Mutational analysis of a minibinder against a Flavobacterium protein

Target, the N-terminal binding domain-containing protein from Flavobacterium (possibly a single domain of it): MKTRFLSTLFTMLSFLIISCSSDQNDGGGAIGGGGDPIKLSNKKVTFSSEANSVTITSQSKWWKISDIRINDERFGFNSEIAAQQSFVLQYNEFKIERKEGTTIIININKNTTNQDRNLIVTLQEGNYYDNINIIQSK

Starting binder, 89 residues: QMPYYIYLVFNVGGKNLKSTTLELKVESEEEAELVLKYINEDEDGQALYNKLRAKIEAAGGKLSPEEEQKIADEFKKEFLAFIEKKEAQ

Predicted complex (target, then binder):
């Protein structure tokens, strides 16, 4: 599918050349074109310090994970896995599971730190970006 | 039906996004769910997972793919045996 990738890259380059303004938002303005293609069922979740989980759905299956962090700490991942329609990524602090493209299950363990934890999972579809924010109290 | 994979991801480089990923191939969705349950919800399972984490972090991202797979296979064998013992009472 290298031809498909080249075609996608060509489109992305066209967007970058045309939209050179730094004021363009993730998925907003002229590039994002009036719509949210992902349509997350929930974007902000608040938990106590106890272990907890949330199930979130999207209306698109064409997004990938582009960033994972707790507060200012970024977490690595294999980008090829993060683009799959189904996966389980188990970290020490949390787990992210995707089922059949549109179901996202996030578990976070008990917060034993002295800080609130804001787990932010960034989804990307083309040039559109969206975040799931899980805020867990100390 | 199809084999299931659990990817255990460990930060090995601090803030510079270096990670080690261990691939656990399990035989079913039910087996995957049990492994994940014990890693996330059981004190003894968490202790075994933390022991693995310490080993991977001590290696500092210097493991070959072969070494990573050997560690993943050994952990899977040990962890499934642990689950079997837990379920047997």
């Amino acid at each position: 599918m290298k031809t498909r990738f080249l075609s996608t890259l060509f489109t992305m380059l066209s967007f970058l050349i045309i939209s050179c303004s730094s004021d363009q938002n993730d998925g907003g303005g002229a590039i994002g074109g009036g719509g949210d293609p992902i349509k997350l069922s929930n974007k902000k979740v608040t938990f106590s310090s106890e272990a907890n989980s949330v199930t979130i759905t999207s209306q698109s299956k064409w997004w990938k994970i582009s960033d994972i962090r707790i507060n200012d700490e970024r977490f690595g991942f294999n980008s090829e896995i993060a683009a799959q329609q189904s996966f389980v990524l188990q970290y020490n602090e949390f787990k992210i599971e995707r089922k059949e493209g549109t179901t996202i299950i996030i578990n976070i363990n008990k917060n034993t730190t002295n800080q609130d934890r804001n787990l932010i999972v960034t989804l990307q579809e083309g040039n559109y970006y969206d975040n799931i924010n899980i805020i867990q109290s100390k | 039906q199809m084999p299931y994979y659990i990817y255990l991801v460990f930060n090995v480089g601090g803030k510079n996004l270096k990670s080690t990923t261990l691939e656990l191939k399990v035989e079913s969705e039910e087996e995957a769910e049990l492994v994940l349950k014990y890693i996330n919800e059981d004190e003894d399972g968490q202790a075994l997972y933390n022991k693995l984490r310490a080993k991977i972090e001590a290696a500092g991202g210097k493991l070959s793919p072969e070494e990573e797979q050997k560690i993943a296979d050994e952990f899977k064998k040990e962890f499934l045996a642990f689950i079997e013992k837990k379920e047997a009472q």

The site centered on a target strand containing Val88 and Gln90, which paired through backbone hydrogen bonds with Tyr7 and Val9 in the binder's first strand. The binder's helices reached target Gln90, Asn92, Lys95 and Lys99, while its Asn11, Leu17 and Ser19 met the target segment from Glu73 to Gly76.

All structures and binding outcomes here were computed, and none was measured. Each variant was built from and compared with the baseline, the best design up to that point.

(1) The Y5L/N11E variant was predicted to engage the target far less strongly than the starting baseline. Binder Tyr5 had only grazed target Val88, whereas Asn11 had hydrogen-bonded to target Glu73. No reliable complex emerged. Placing one carboxylate beside another may have caused repulsion, although the two mutations were not separated.

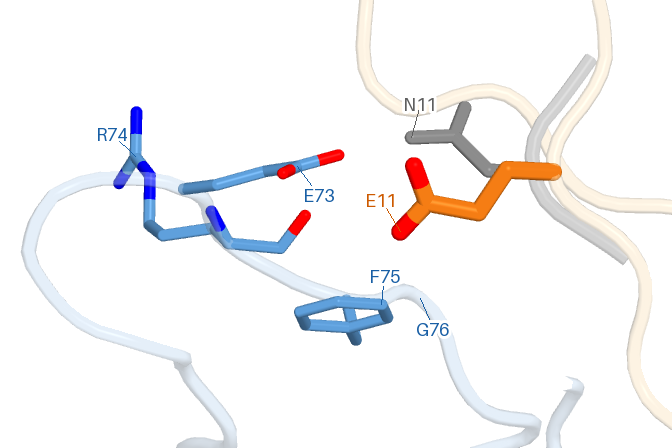
N11E near target Glu73 to Gly76, with the old side chain in gray, the new one in orange and target residues in blue. Each close-up shows one of several predicted models, with close polar atoms joined by dashes; the text follows the consensus of the predictions, so the two can differ.

(2) With L17Q and E33A, the target was expected to be held about equally tightly, and the baseline stayed. Binder Leu17, in a loop, had rested on target Arg74, Phe75 and Gly76; glutamine kept only Arg74. Alanine removed a marginal contact between the first helix and target Lys99. Neither loss appeared costly.

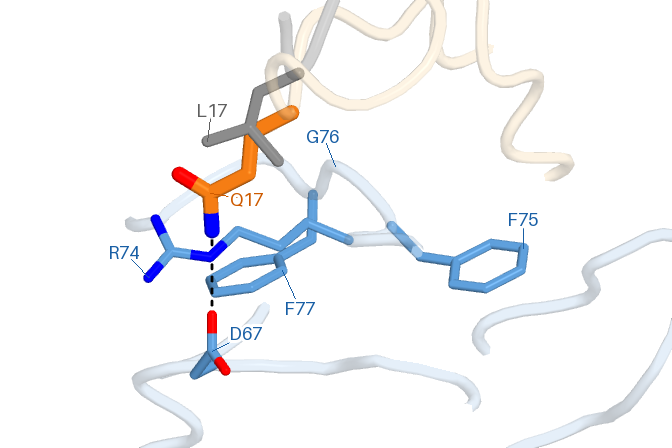
L17Q beside target Arg74, Phe75 and Gly76.

(3) The modelled effect of Y7L and V9A on binding was strongly detrimental. Both residues lay in the binder's pairing strand, where Tyr7 had leaned on target Ile81 and Val9 on target Tyr91. The variant could not be placed with confidence. Leucine and alanine favor strands less and offer less surface, which may have undermined the pairing.

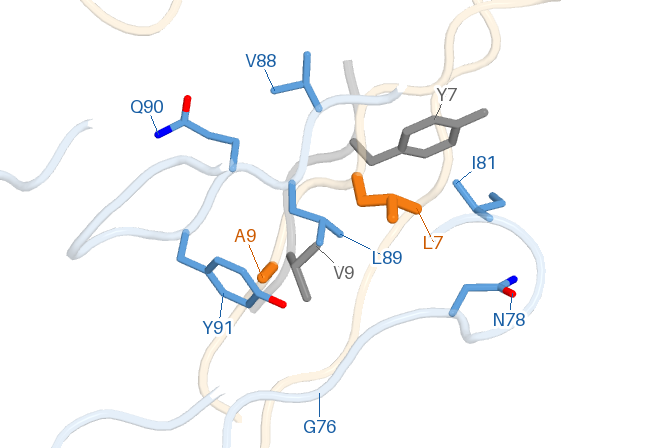
Y7L and V9A opposite target Ile81 and Val88 to Tyr91.

(4) It seemed from the prediction that Y7K and E29D left affinity much lower. No dependable binding mode was found. Lysine put a charge where the binder's aromatic ring had met hydrophobic target Ile81, and the shorter aspartate in the first helix may have fallen short of target Lys99, the salt-bridge partner of Glu29.

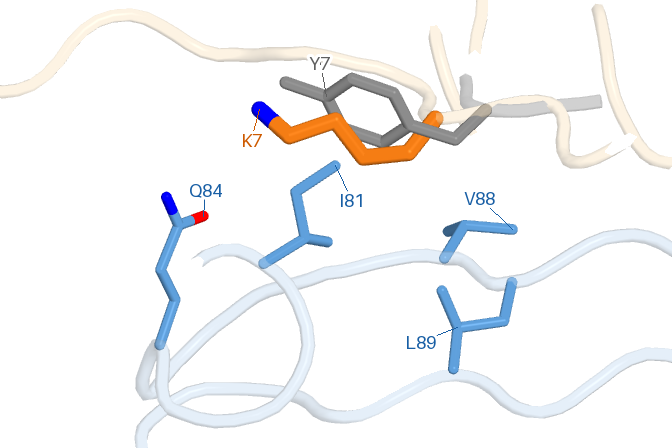
Y7K near target Ile81, Val88 and Leu89.

(5) The N11H/E29Y variant was built next and was computed to be much the weaker binder. Its position on the target was uncertain. Rings replaced both the small amide bonded to target Glu73 and the acid paired with target Lys99, so crowding or the loss of charge could have been responsible.

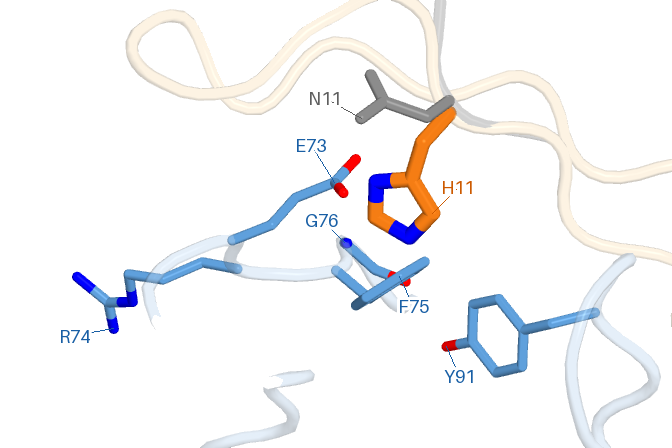
N11H laid onto the earlier design's pose, near target Glu73 to Gly76 and Tyr91.

(6) The M2P/Y5F variant was predicted to engage the target more strongly and became the baseline. Binder position 2 had no lasting target contact before or after, and Phe5 brushed target Val88 just as tyrosine had. The binder settled into a different position, but the contacts at the mutated sites did not explain the gain.

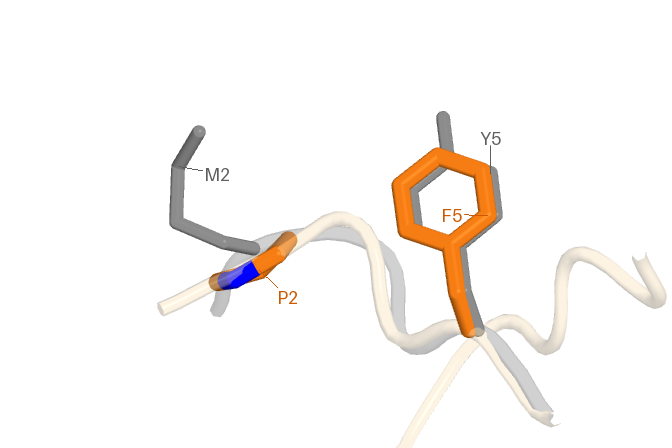
Y5F and M2P, with no target residue close enough to be drawn.

(7) Were E29D and I39N adopted, the target would be held far more weakly, according to the model. No credible complex formed. Both mutations lay in the binder's first helix: one shortened the acid facing target Lys99, and the other made the nonpolar surface against target Gln90 polar. Aspartate and asparagine also tend to weaken helices.

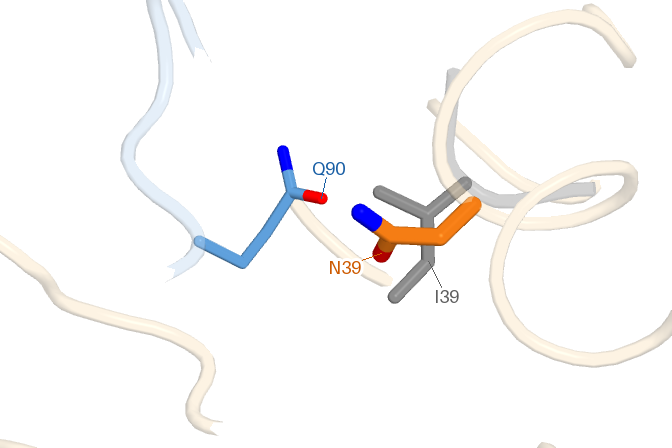
I39N laid onto the earlier design's pose, next to target Gln90.

(8) The effect of L17S and L36R on predicted binding was highly unfavorable. In this baseline, binder Leu17 touched only target Arg74, while Leu36 in the first helix nestled against target Val88, Gln90 and Lys95. The variant found no consistent placement. A long, positive arginine plausibly suited neither the valine nor the lysine, though serine may have contributed.

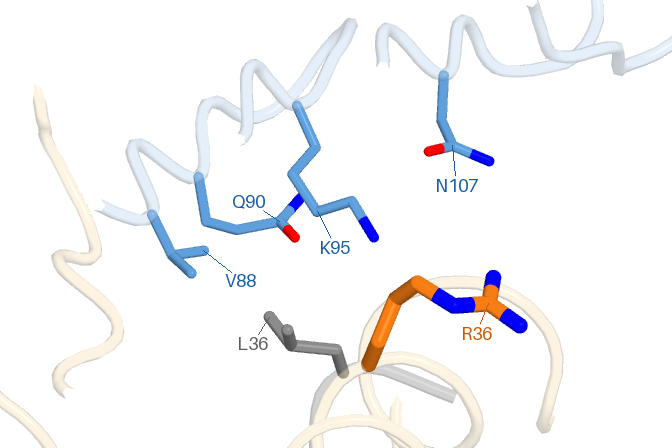
L36R laid onto the earlier design's pose, among target Val88, Gln90, Lys95 and Asn107.

(9) V26F and E27D appeared to leave the computed affinity higher, and both were carried forward. These binder loop positions made no persistent contact with the target in either design. However, the binder moved, and its Ile6 now lay against target Val88. The benefit was probably indirect, perhaps through an adjustment of the binder's fold.

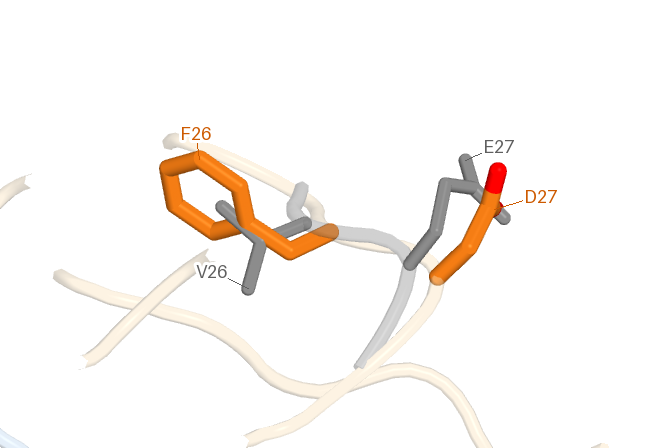
E27D and V26F with the old binder laid onto the new pose, and no target residue close enough to be drawn.

(10) The Y4Q/Y49L variant was modelled as the stronger binder and replaced the baseline. Glutamine gave up the packing of binder Tyr4 on target Val88 and its hydrogen bond to target Glu97. In the second helix, Tyr49 had bonded to the backbone of target Asn92; Leu49 still packed on that residue and bonded to it through its own backbone. As the binder shifted, its Asn50 gained a hydrogen bond to Asn92 and its Arg53 a salt bridge to target Glu93, while Tyr7 left target Leu89 and Leu36 left target Gln90. The more compact leucine may have let the helix sit closer, but neither mutation was tested alone.

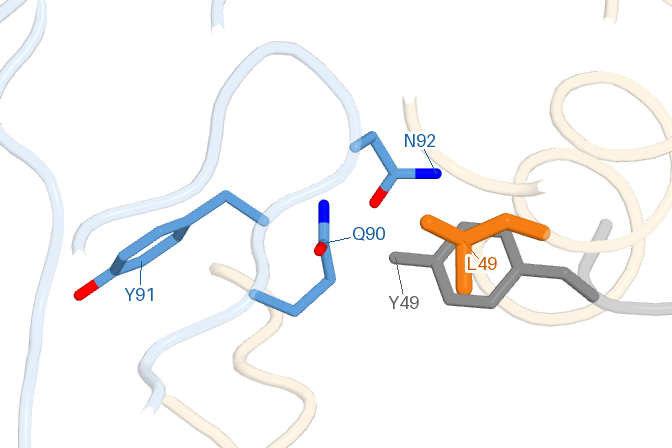
Y49L beside target Gln90, Tyr91 and Asn92.

(11) The P3Y/L17K variant was predicted to engage the target less strongly than the baseline did. Binder Pro3 had rested on target Val88, and Leu17 on target Arg74, Phe75 and Gly76. The binder shifted, and neither replacement kept a stable contact. A lysine beside Arg74 may have been disfavored by its charge.

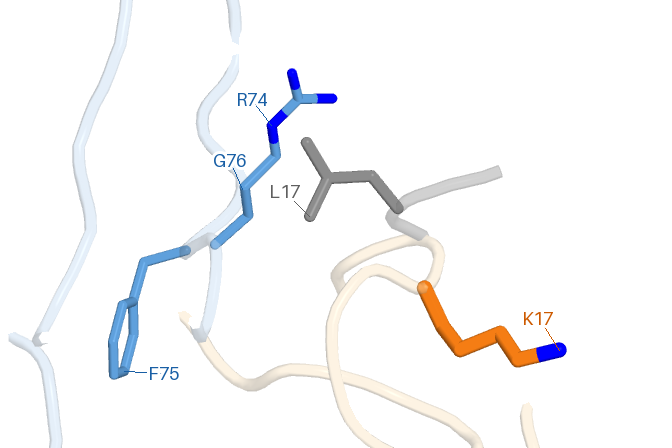
L17K near target Arg74, Phe75 and Gly76.

(12) With N11W and Q46N, the expected hold on the target was far weaker. Binder Asn11 had by now been hydrogen-bonding to the backbone of target Arg74 and Gly76 and touching Phe75, whereas Gln46 in the second helix scarcely reached target Asn109. No reliable complex emerged, possibly because tryptophan was too bulky so near the target backbone.

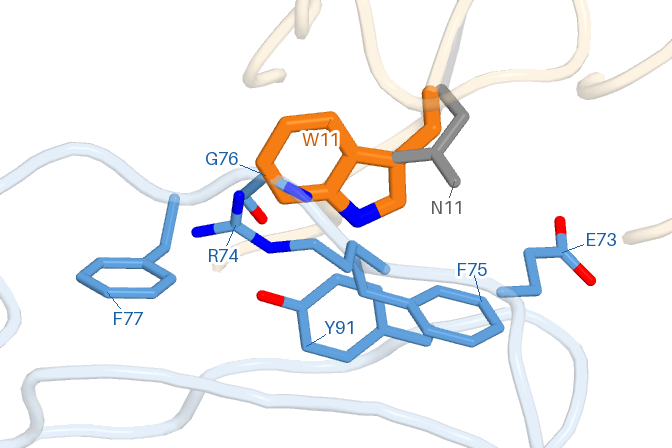
N11W laid onto the earlier design's pose, near target Glu73 to Phe77 and Tyr91.

(13) The computed effect of I6V and R53K on binding was roughly neutral, and neither was kept. Valine preserved the binder strand's packing on target Val88. Lys53 still lay against target Asn92 but lacked the salt bridge to Glu93. New contacts, from binder Leu36 to target Gln90 and from binder Gln46 to target Asn109, may have compensated.

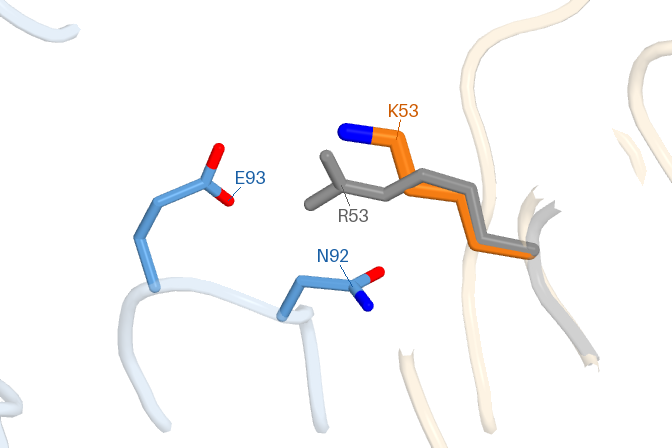
R53K near target Asn92 and Glu93, with the old binder laid onto the new pose.

(14) N11R and N40M seemed to leave the predicted affinity much lower. Binder Asn40, in the first helix, had hydrogen-bonded to target Gln90 and touched Asn107. The variant could not be docked with confidence. Methionine could not supply an amide's hydrogen bond, and arginine brought length and positive charge close to target Arg74.

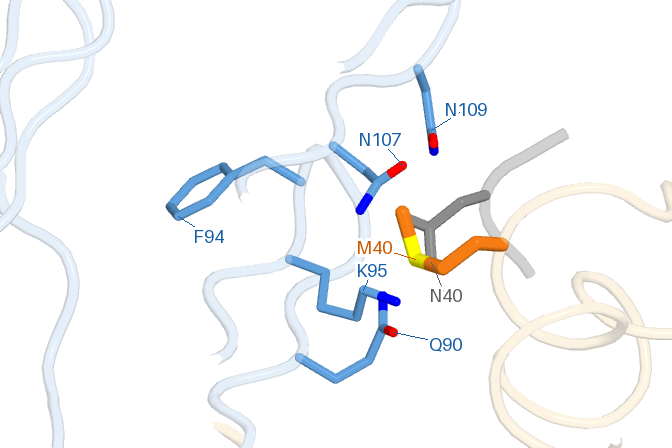
N40M among target Gln90, Lys95 and Asn107.

(15) The Y7H/L36Y variant was computed to be the weaker binder by a wide margin. Binder His7 kept the strand pairing and the contact with target Ile81, and Tyr36 still met target Val88 and Lys95. The losses came elsewhere: hydrogen bonds from binder Asn11 to target Arg74 and from Leu49 to target Asn92, and the packing of Leu17 on target Gly76. A misfit at the center may have loosened both flanks.

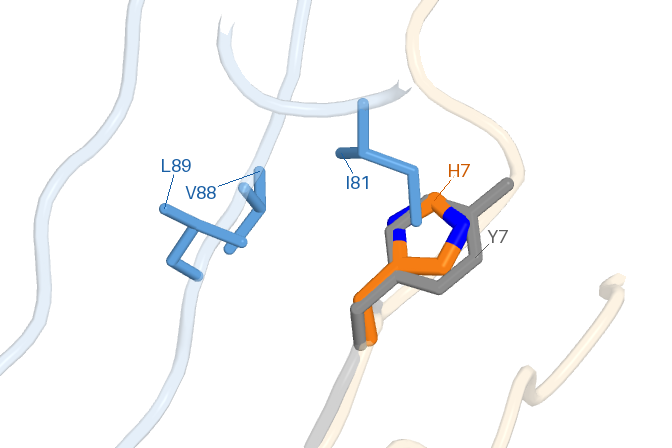
Y7H beside target Ile81, Val88 and Leu89.

(16) The S19L/L49N variant was predicted to engage the target far less strongly. Ser19, in the binder's second strand, had sat against target Gly76, and Leu49 against target Asn92. No trustworthy binding mode remained. Leucine may have been too large beside the glycine, and asparagine may have lacked the nonpolar bulk useful at position 49.

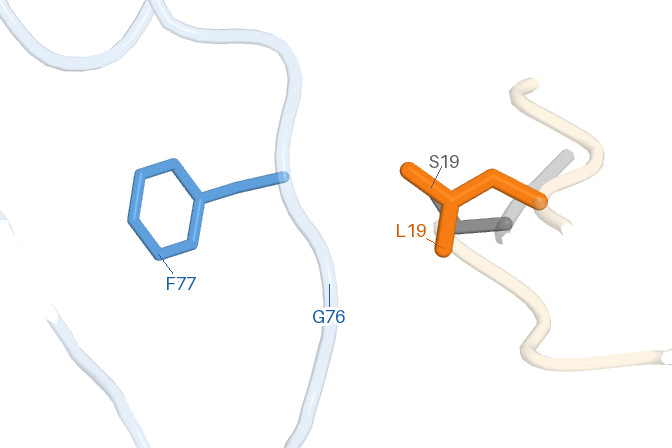
S19L next to target Gly76 and Phe77.

(17) Were N40T and L49G adopted, the modelled hold on the target would be much weaker. The variant's placement was uncertain. The shorter threonine may not have reached target Gln90, while glycine removed the side chain lying against target Asn92 and could have destabilized the binder's second helix.

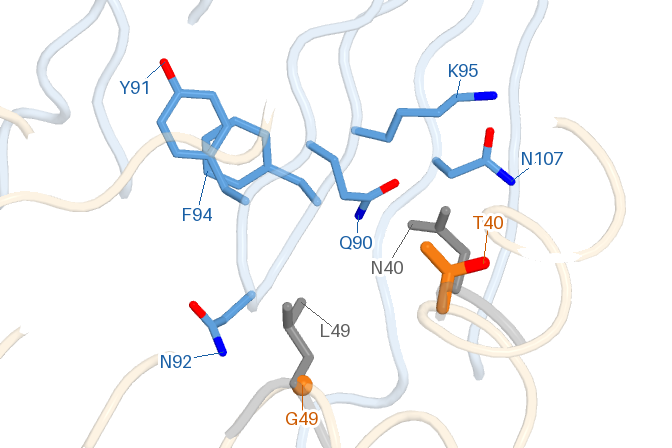
N40T and L49G laid onto the earlier design's pose, near target Gln90, Asn92 and Asn107.

(18) The predicted effect of Y7N and L17K on binding was detrimental. Binder Asn7 retained the strand pairing and the target Ile81 contact, and added a hydrogen bond to the backbone of target Val88. Lys17 traded packing on target Arg74 to Gly76 for a salt bridge with Glu73, and binder Asn11 lost touch with target Phe75. The new polar bonds apparently did not repay the lost packing.

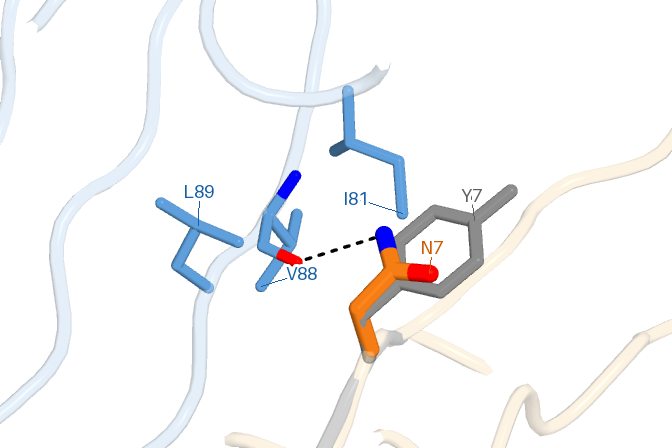
Y7N beside target Ile81, Val88 and Leu89.

(19) N11A and K37R appeared to leave the computed affinity about where it was, so the baseline stayed. Binder position 37 made no lasting target contact with either side chain. Alanine gave up the contacts of Asn11, and binder Leu17 left target Gly76, but binder Asn16 now bonded to target Glu73 and packed on it and Phe75. This suggested that small size mattered more at position 11 than the amide's hydrogen bonds.

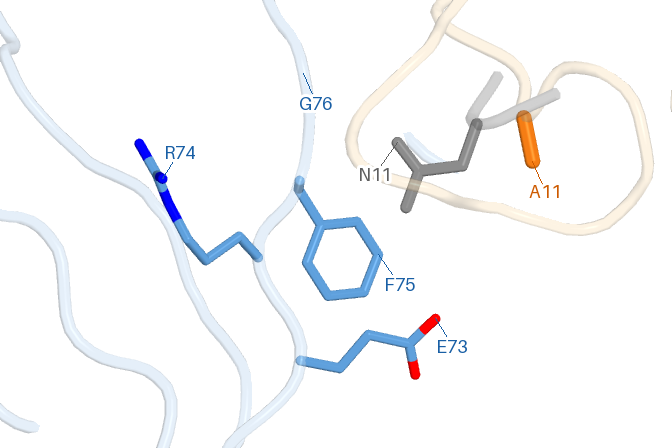
N11A near target Glu73 to Gly76.

The best design was variant 10, carrying M2P, Y4Q, Y5F, V26F, E27D and Y49L. It was predicted to bind far better than the starting design, with a confidently modelled interface.

Final binder: QPPQFIYLVFNVGGKNLKSTTLELKFDSEEEAELVLKYINEDEDGQALLNKLRAKIEAAGGKLSPEEEQKIADEFKKEFLAFIEKKEAQ

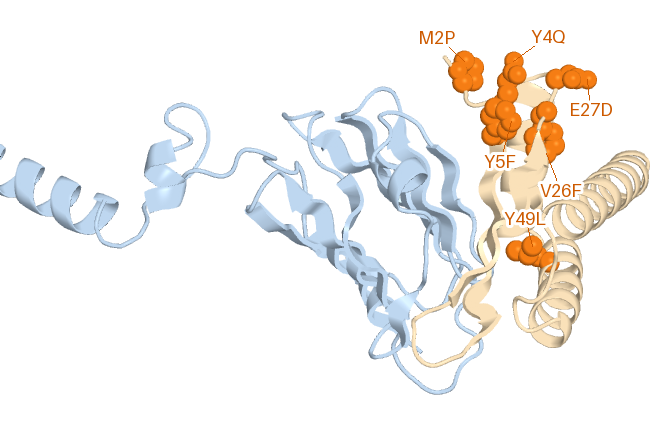
The final complex, with the target in pale blue, the binder in pale orange and side chains that differ from the start as orange spheres.

The predictions favored a binder strand paired with target Val88 and Gln90, with tyrosine at position 7 against target Ile81, valine at 9 against target Tyr91 and a branched hydrophobic residue at 6. In the first helix, they favored Leu36 against target Val88 and Lys95, with Ile39 and a hydrogen-bonding Asn40 at target Gln90. In the second, they favored Leu49 and Asn50 at target Asn92, with arginine or lysine at 53. Along target Arg74 to Gly76, the preference was for small residues at binder positions 11 and 19 and an uncharged, medium-sized one at 17.

Variants fared worse in the models when they enlarged position 11 or 19, put lysine at 17, placed arginine or tyrosine at 36, put asparagine or glycine at 49, or replaced Tyr7, Glu29 or Asn40. Because mutations always came in pairs, these preferences remained inferences. Every predicted gain came with a shift in the binder's position and left its central contact residues unchanged.